# Designing a minibinder against ThiS

A phenylalanine just ahead of a glycine-rich tail marks this site on ThiS, a sulfur carrier protein from Bacillaceae. All structures and binding effects described here are computed predictions, not measurements.

Target: MELLINGDKVEVPDSLTTVTSLLEHFGIDKKVVIVELNQTILEKKAHSETMISDRDKIEIVNFVGGG

Starting binder, 92 residues: MKKFTVKLEYVSENKVRVFIYDENGKEYAYASIYGVKNIDDLLRKFRIYLGISEDASEEEVIKAIEEELGEETAKYLLEALRKYFDVKAKLQ

A model of the two together, with the target as the first chain:
């Protein structure tokens, strides 16, 4: 499927289902990651329950810190 | 006394990366910021992400960010981003 991630068109496997699965695909699922899906900012706990679809617009802000 | 070094990488008008290095030059913290208009917008996004009440004060939101990222990490990243957004506003 094709997503618009941070303004870039990105091809990801069609097997991805949730926002969490997308974050796992990029290796950032264990980080502090703010996700805005189609102009809606998601609660952290919603990442595992929120589904992604082809051509979704996704904006990501992530933080890595302090050992 | 610990001293951290801050580096900003200006990727595009809407994208900035923040690097925090310890006194030995080793990466201590990192932030990748996209689509954030100003520091208040960042705090608003954090409020929603963390599930914090709309009635919570800015101080309460910042405290929650410190608990999520670590106190020193949050301090340095937020300070760097406040300066970035201040400079960006003046260039407009």
């Amino acid at each position: 499927m094709e997503l618009l991630i941070n303004g870039d068109k990105v091809e990801v496997p069609d097997s991805l289902t949730t926002v969490t699965s997308l974050l796992e695909h990029f290796g950032i699922d264990k980080k502090v990651v703010i996700v805005e899906l189609n102009q809606t900012i998601l609660e952290k706990k919603a990442h595992s329950e929120t589904m992604i679809s082809d051509r979704d617009k996704i904006e990501i802000v992530n933080f890595v810190g302090g050992g | 006394m610990k001293k951290f070094t801050v580096k900003l990488e200006y990727v595009s008008e809407n994208k900035v990366r923040v690097f925090i290095y310890d006194e030995n030059g080793k990466e201590y913290a990192y932030a990748s910021i996209y689509g954030v208009k100003n520091i208040d917008d960042l705090l608003r996004k954090f409020r929603i992400y963390l599930g914090i009440s709309e009635d919570a004060s800015e101080e309460e939101v910042i405290k929650a960010i410190e608990e999520e990222l670590g106190e020193e990490t949050a301090k340095y990243l937020l300070e760097a981003l406040r300066k970035y957004f201040d400079v960006k506003a003046k260039l407009q």

The binder's third strand pairs with the backbone of target Asn62, Val64 and Gly66. Binder Ala31, Ile33, Phe46 and Leu69 surround that phenylalanine, Phe63, while the binder's first helix lies across target Ile34 and Ile41. This design begins as the running best.

## Design 1

Is predicted binding enhanced by K45H, F46L and E68K?

No, greatly diminished. Binder Lys45 and Glu68 form salt bridges with target Glu36 and Lys44 respectively, and both bridges disappear. In the first helix, the smaller Leu46 reaches target Ile34 but no longer Val32 or Phe63. Lost charge pairing and poorer burial probably both contribute.

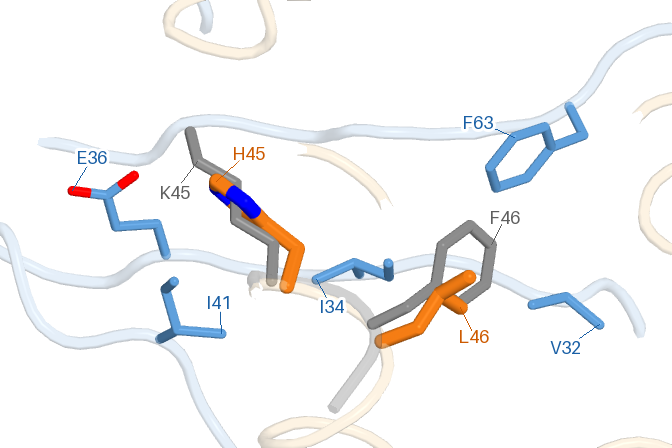
K45H and F46L near target Val32, Glu36 and Phe63, with old side chains gray, new ones orange and target residues blue. Here and below, any dashes link polar atoms that lie close in one sampled model; only those that persist from model to model count as bonds in the text.

## Design 2

Consider A29E, R44K and K45R. Do they raise, lower or preserve predicted binding?

They lower it. Binder Arg45 keeps lysine's contacts, including the bridge to target Glu36, and positions 29 and 44 have only glancing contacts to lose. However, binder Tyr28 and Thr73 lose their hydrogen bonds to target Gly66, perhaps because the new glutamate in the third strand unsettles the tail.

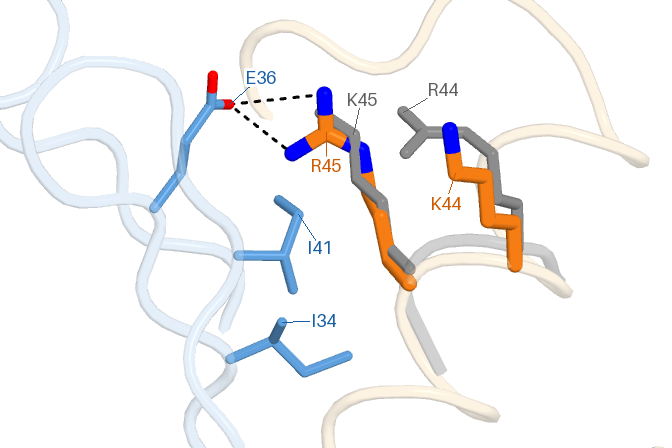
K45R and R44K with target Ile34, Glu36 and Ile41.

## Design 3

Is complex formation predicted to be favoured or disfavoured by V36L, F46W and E68V?

Disfavoured. Binder Trp46 keeps phenylalanine's partners, and loop position 36 loses only a faint touch on target Val61. The likelier cost lies in the second helix, where Val68 cannot pair with target Lys44 and merely grazes Val32.

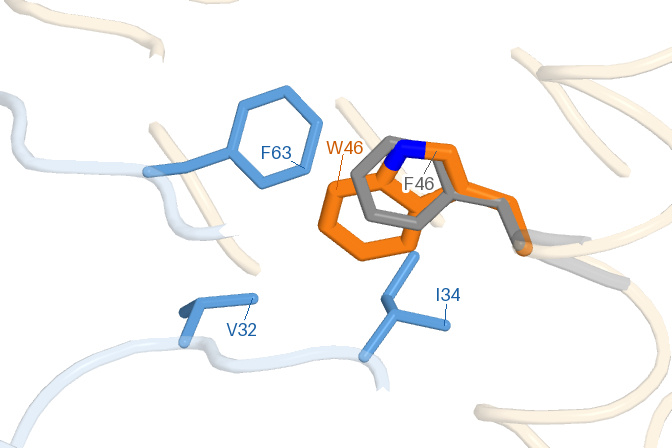
F46W beside target Val32, Ile34 and Phe63.

## Design 4

What happens to modelled binding if we go with G35L, L42I, Y49H and L69M?

It gets much weaker. In the first helix, His49 gains a hydrogen bond to the backbone of target Val33 but lacks tyrosine's reach to Val32 and His47. Binder Met69 keeps leucine's partners, while positions 35 and 42 lose marginal contacts. Hydrogen bonds to target Asn62 and Gly66 also vanish, so the smaller ring may be only part of the cause.

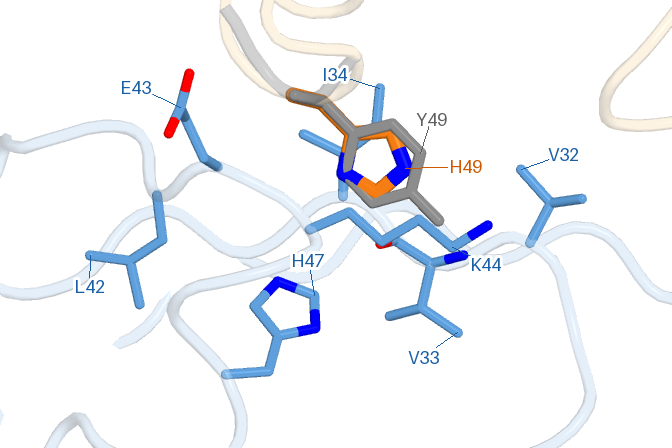
Y49H among target Val32, Val33, Lys44 and His47.

## Design 5

Is predicted binding enhanced by S32Y, I48V, T73S and F85L?

No, sharply diminished. The binder shifts, and its strand pairing slips by two residues: Tyr32 bonds to target Val64 instead of Asn62. Binder Ser73 loses the tail, Val48 still meets target Ile41, and position 85 stays outside the interface. The slip plausibly explains the loss, though its trigger is unclear.

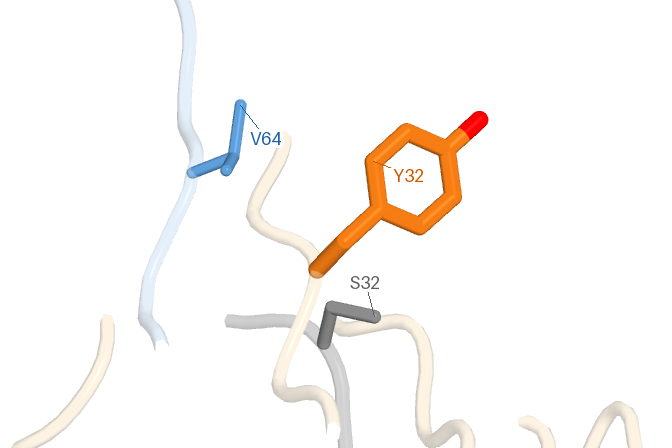
S32Y near target Val64, with the old binder laid onto the new pose.

## Design 6

Consider Y30A, S32Y and T73S. Do they raise, lower or preserve computed binding?

They raise it, and all three enter the running best. Binder Ala30 gives up side-chain contact with target Val64 but keeps the backbone bond. Binder Tyr32 now rests against target Asn62 as well as pairing with it, and Ser73 retains the hydrogen bond to target Gly66. Design 5 also contains S32Y and T73S, so their effect seems to depend on the accompanying substitutions.

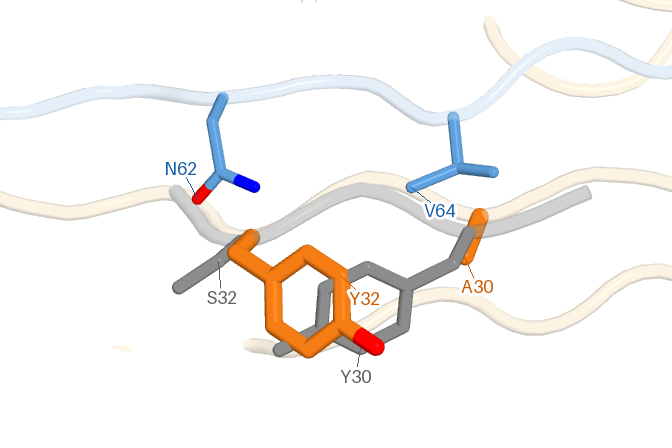
S32Y and Y30A opposite target Asn62 and Val64.

## Design 7

Is modelled complex formation favoured or disfavoured by Y28H, L42M and L69G?

Strongly disfavoured. Binder His28 keeps its backbone bond but no longer lies against target Gly66 and Gly67. Binder positions 42 and 69 both lose target Phe63. Glycine probably leaves a gap beside that ring and may also loosen the second helix.

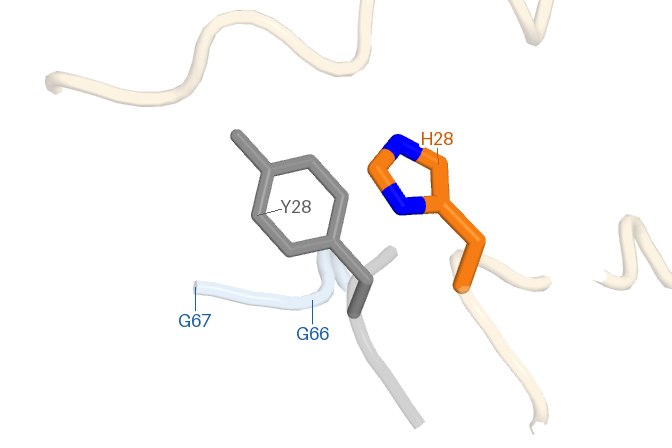
Y28H beside target Gly66 and Gly67.

## Design 8

What happens to predicted binding with A30N, L42T, R44F and S73E?

It falls steeply. The binder's strand loses its bonds to target Asn62 and Val64, Thr42 misses target Phe63, and binder Phe44 finds no lasting partner. Binder Glu73 loses the bond to target Gly66, possibly because glutamate lacks serine's hydroxyl donor.

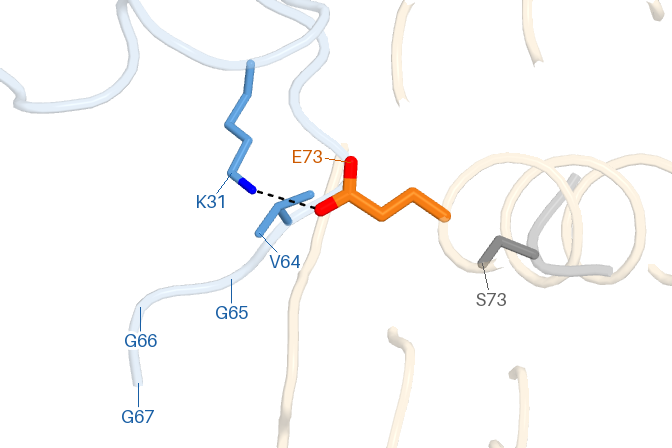
S73E with target Lys31 and Val64 through Gly67.

## Design 9

Is computed binding enhanced by Y28K, Y32R, Y34A and L69W?

No, greatly diminished. Binder Arg32 and Trp69 preserve the contacts at their positions. However, Lys28 loses the backbone bond to target Gly66, and binder Ala34 cannot reach target Glu59. Removing the aromatic rings from both ends of the pairing strand is a likely cause.

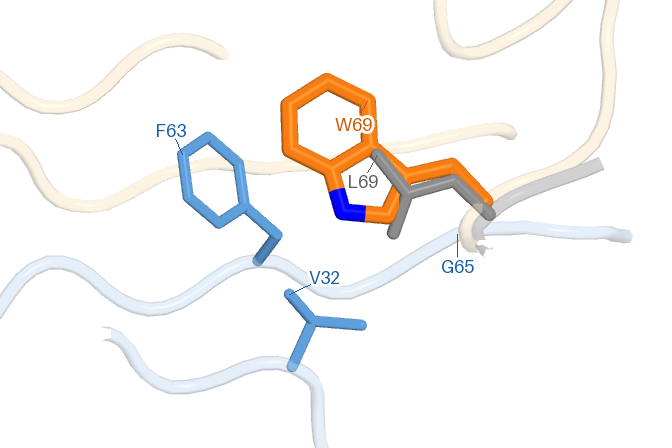
L69W near target Val32, Phe63 and Gly65.

## Design 10

Consider F4Y, K15E, I48V and I52L. Do they raise, lower or preserve predicted binding?

They raise it, and all four join the running best. Binder Val48 sits against target Ile41 as isoleucine does, while Tyr4, Glu15 and Leu52 make no lasting target contact. These contacts do not explain the gain.

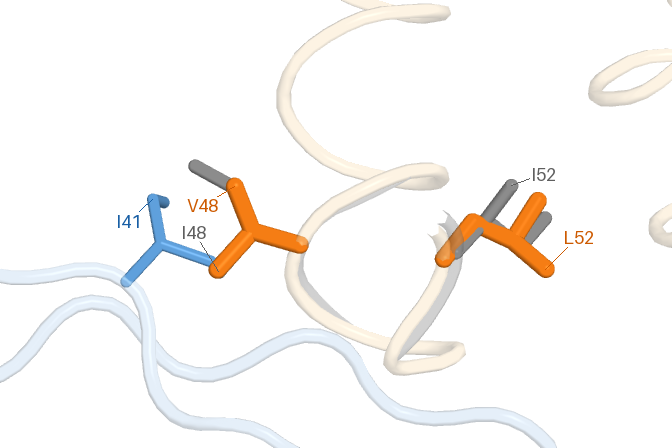
I48V and I52L with target Ile41.

## Design 11

Is complex formation expected to be favoured or disfavoured by A29W, F46W and Y49W?

Heavily disfavoured. Binder Trp29 gains contact with target Val64 and Gly65, but Trp46 loses target Val32. Binder Trp49 bonds to the backbone of target Val33 while giving up His47, and binder Tyr34 loses target Gly7 and Glu59. The bulkier rings may prevent a close fit.

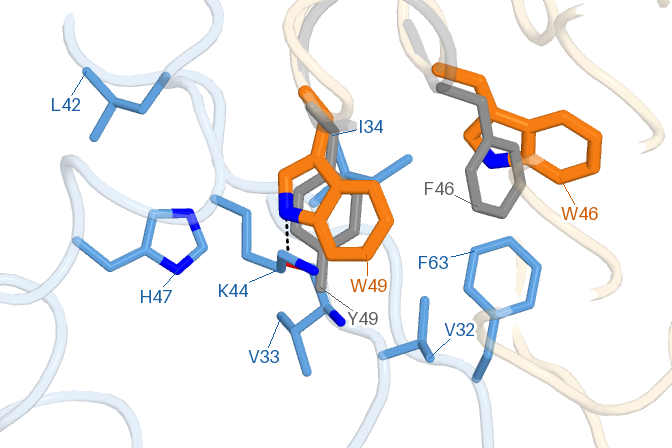
Y49W and F46W among target Val32, Ile34, Lys44, His47 and Phe63.

## Design 12

What happens to modelled binding if we go with A30Y, Y32N and K90L?

It is roughly unchanged, and the running best stands. Binder Tyr30 regains side-chain contact with target Val64, while Asn32 gives up the equivalent contact with target Asn62. Both backbone bonds persist, and binder position 90 is outside the interface. Gain and loss may simply cancel.

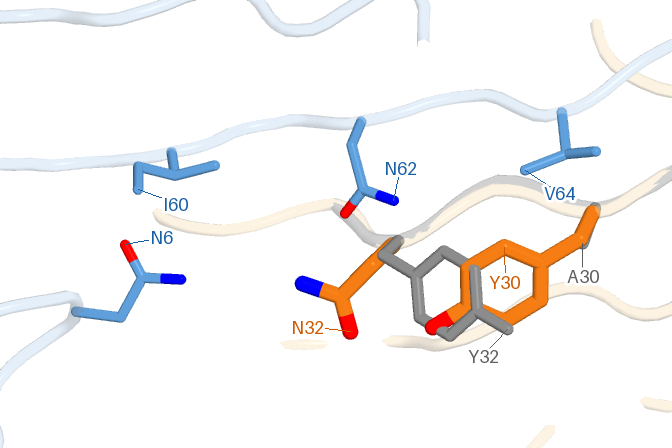
Y32N and A30Y with target Asn6, Ile60, Asn62 and Val64.

## Design 13

Is predicted binding enhanced by L8T, Y32N and D86E?

No, much diminished. The strand slips, pairing binder Ala30, Asn32 and Tyr34 with target Gly66, Val64 and Asn62 respectively. Design 12 tolerates Y32N, so that substitution alone is an incomplete explanation. Binder positions 8 and 86 have no stable target contact, though they could act through the fold.

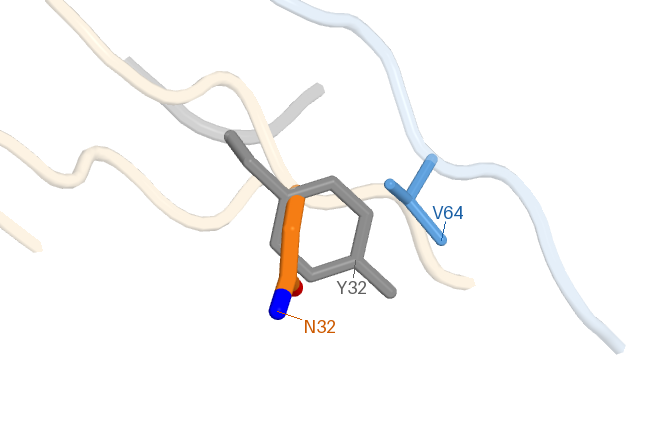
Y32N near target Val64, with the old binder superimposed on the new pose.

## Design 14

Consider A30T, Y32R and E68K. Do they raise, lower or preserve computed binding?

They lower it greatly. Binder Thr30 and Arg32 slide along to target Gly66 and Val64, although Arg32 stays in register in design 9. Binder Lys68 also replaces the salt bridge to target Lys44 with a like charge, which probably adds to the cost.

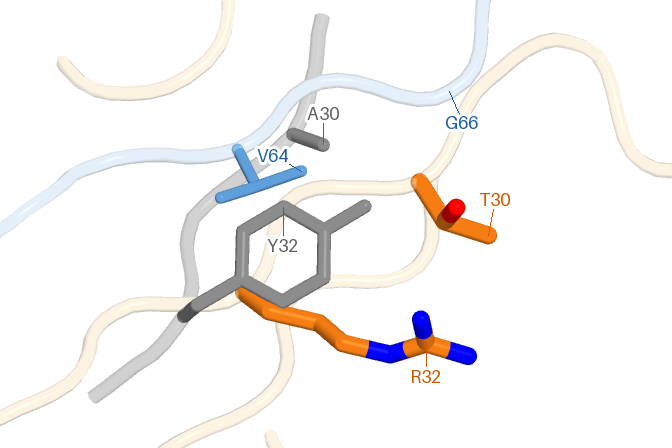
Y32R and A30T near target Val64 and Gly66, with the old binder laid onto the new pose.

## Design 15

Is predicted complex formation favoured or disfavoured by Y28H, Y34L, E68M and L69V?

Strongly disfavoured. Binder Leu34, Met68 and Val69 keep their packing partners, yet the hydrogen bond to target Gly7 and the bridge to target Lys44 are gone. Binder His28 holds target Gly66 only through the backbone. Extra hydrophobic contact around target Phe63 apparently cannot compensate.

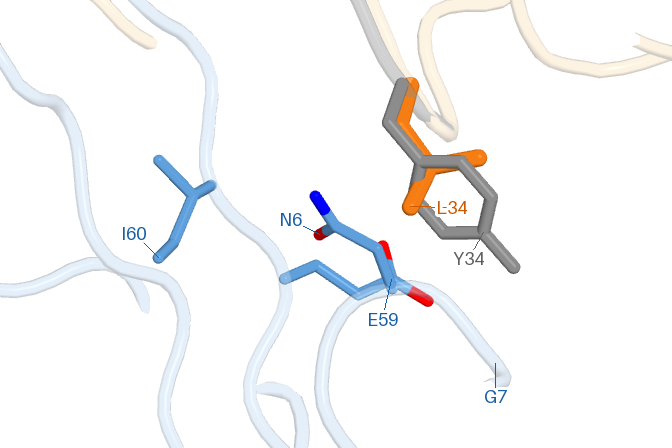
Y34L beside target Asn6, Gly7, Glu59 and Ile60.

## Design 16

What happens to computed binding with Y34L, Y49S and S73A?

It gets far weaker. Binder Ser49 keeps the backbone bond to target Lys44, but tyrosine's broad side-chain footprint shrinks to target Ile34 alone. Binder Leu34 and Ala73, both lacking hydroxyls, lose their bonds to target Gly7 and Gly66 respectively. Each substitution could contribute.

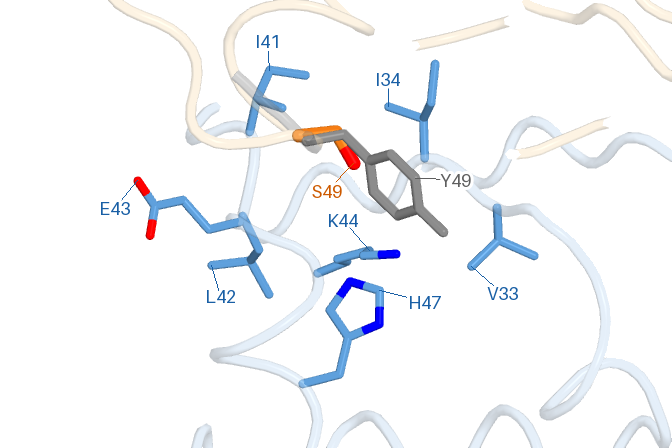
Y49S among target Val33, Ile34, Lys44 and His47.

## Design 17

Is modelled binding enhanced by A31F, Y32T, Y49L and E68Y?

No, greatly diminished. Binder Leu49 loses target Val32, Val33 and His47, along with the backbone bond to Lys44, and binder Tyr68 cannot form the salt bridge. Binder Thr32 slips to target Val64. Binder Phe31 still meets target Phe63 but may crowd out binder Leu69, which loses that contact.

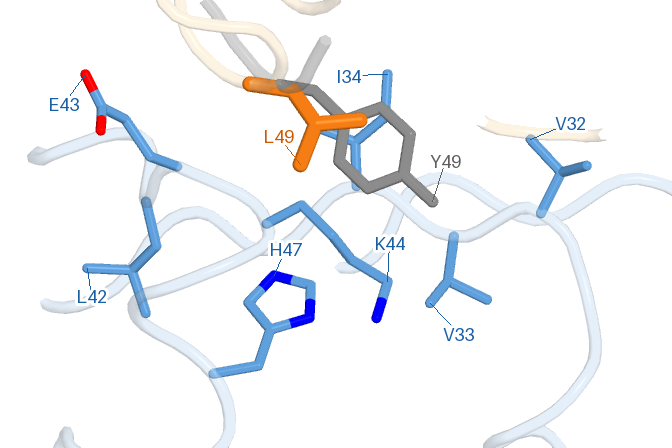
Y49L among target Val32, Val33, Ile34, Lys44 and His47.

## What the predictions favour

Design 10 is the overall best, with far better predicted binding than the start. It carries Y30A, S32Y and T73S together with F4Y, K15E, I48V and I52L.

Final binder: MKKYTVKLEYVSENEVRVFIYDENGKEYAAAYIYGVKNIDDLLRKFRVYLGLSEDASEEEVIKAIEEELGEESAKYLLEALRKYFDVKAKLQ

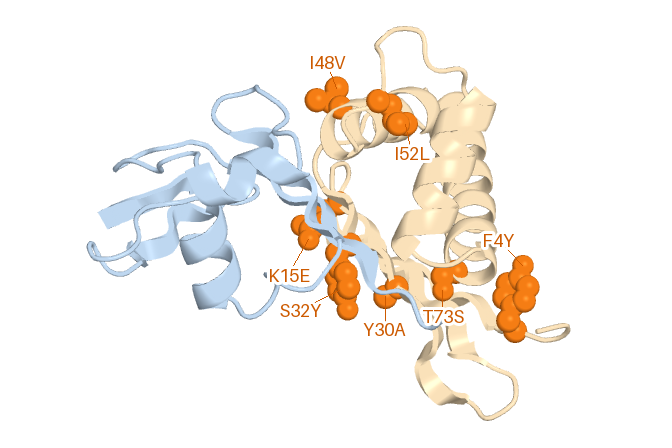
The final complex, with the target pale blue, the binder pale orange and side chains that differ from the start as orange spheres.

Every design changes several residues, so preferences at single positions remain inferences. The predictions favour a binder strand whose positions 28, 30 and 32 pair with target Gly66, Val64 and Asn62. Tyrosines suit its ends, with Tyr28 against the target's tail and Tyr34 reaching target Asn6, Gly7 and Glu59. A further tyrosine at either 30 or 32 fares similarly, and a small hydroxyl side chain at 73 holds the tail's exposed backbone.

Around target Phe63 and Val32, they favour closely fitted hydrophobic side chains: binder Ala31, Ile33, Phe46 and Leu69. Binder Tyr49 spans the patch between target Val32 and His47, and a branched aliphatic residue at 48 covers target Ile41. Binder Lys45 and Glu68 supply the charges that complement target Glu36 and Lys44.

The predictions argue against combinations that shift the strand register, break those salt bridges, replace binder Tyr49 or load the interface with tryptophan. Added contact with target Phe63 does not appear to rescue a design that loses its surrounding hydrogen bonds and charge pairs.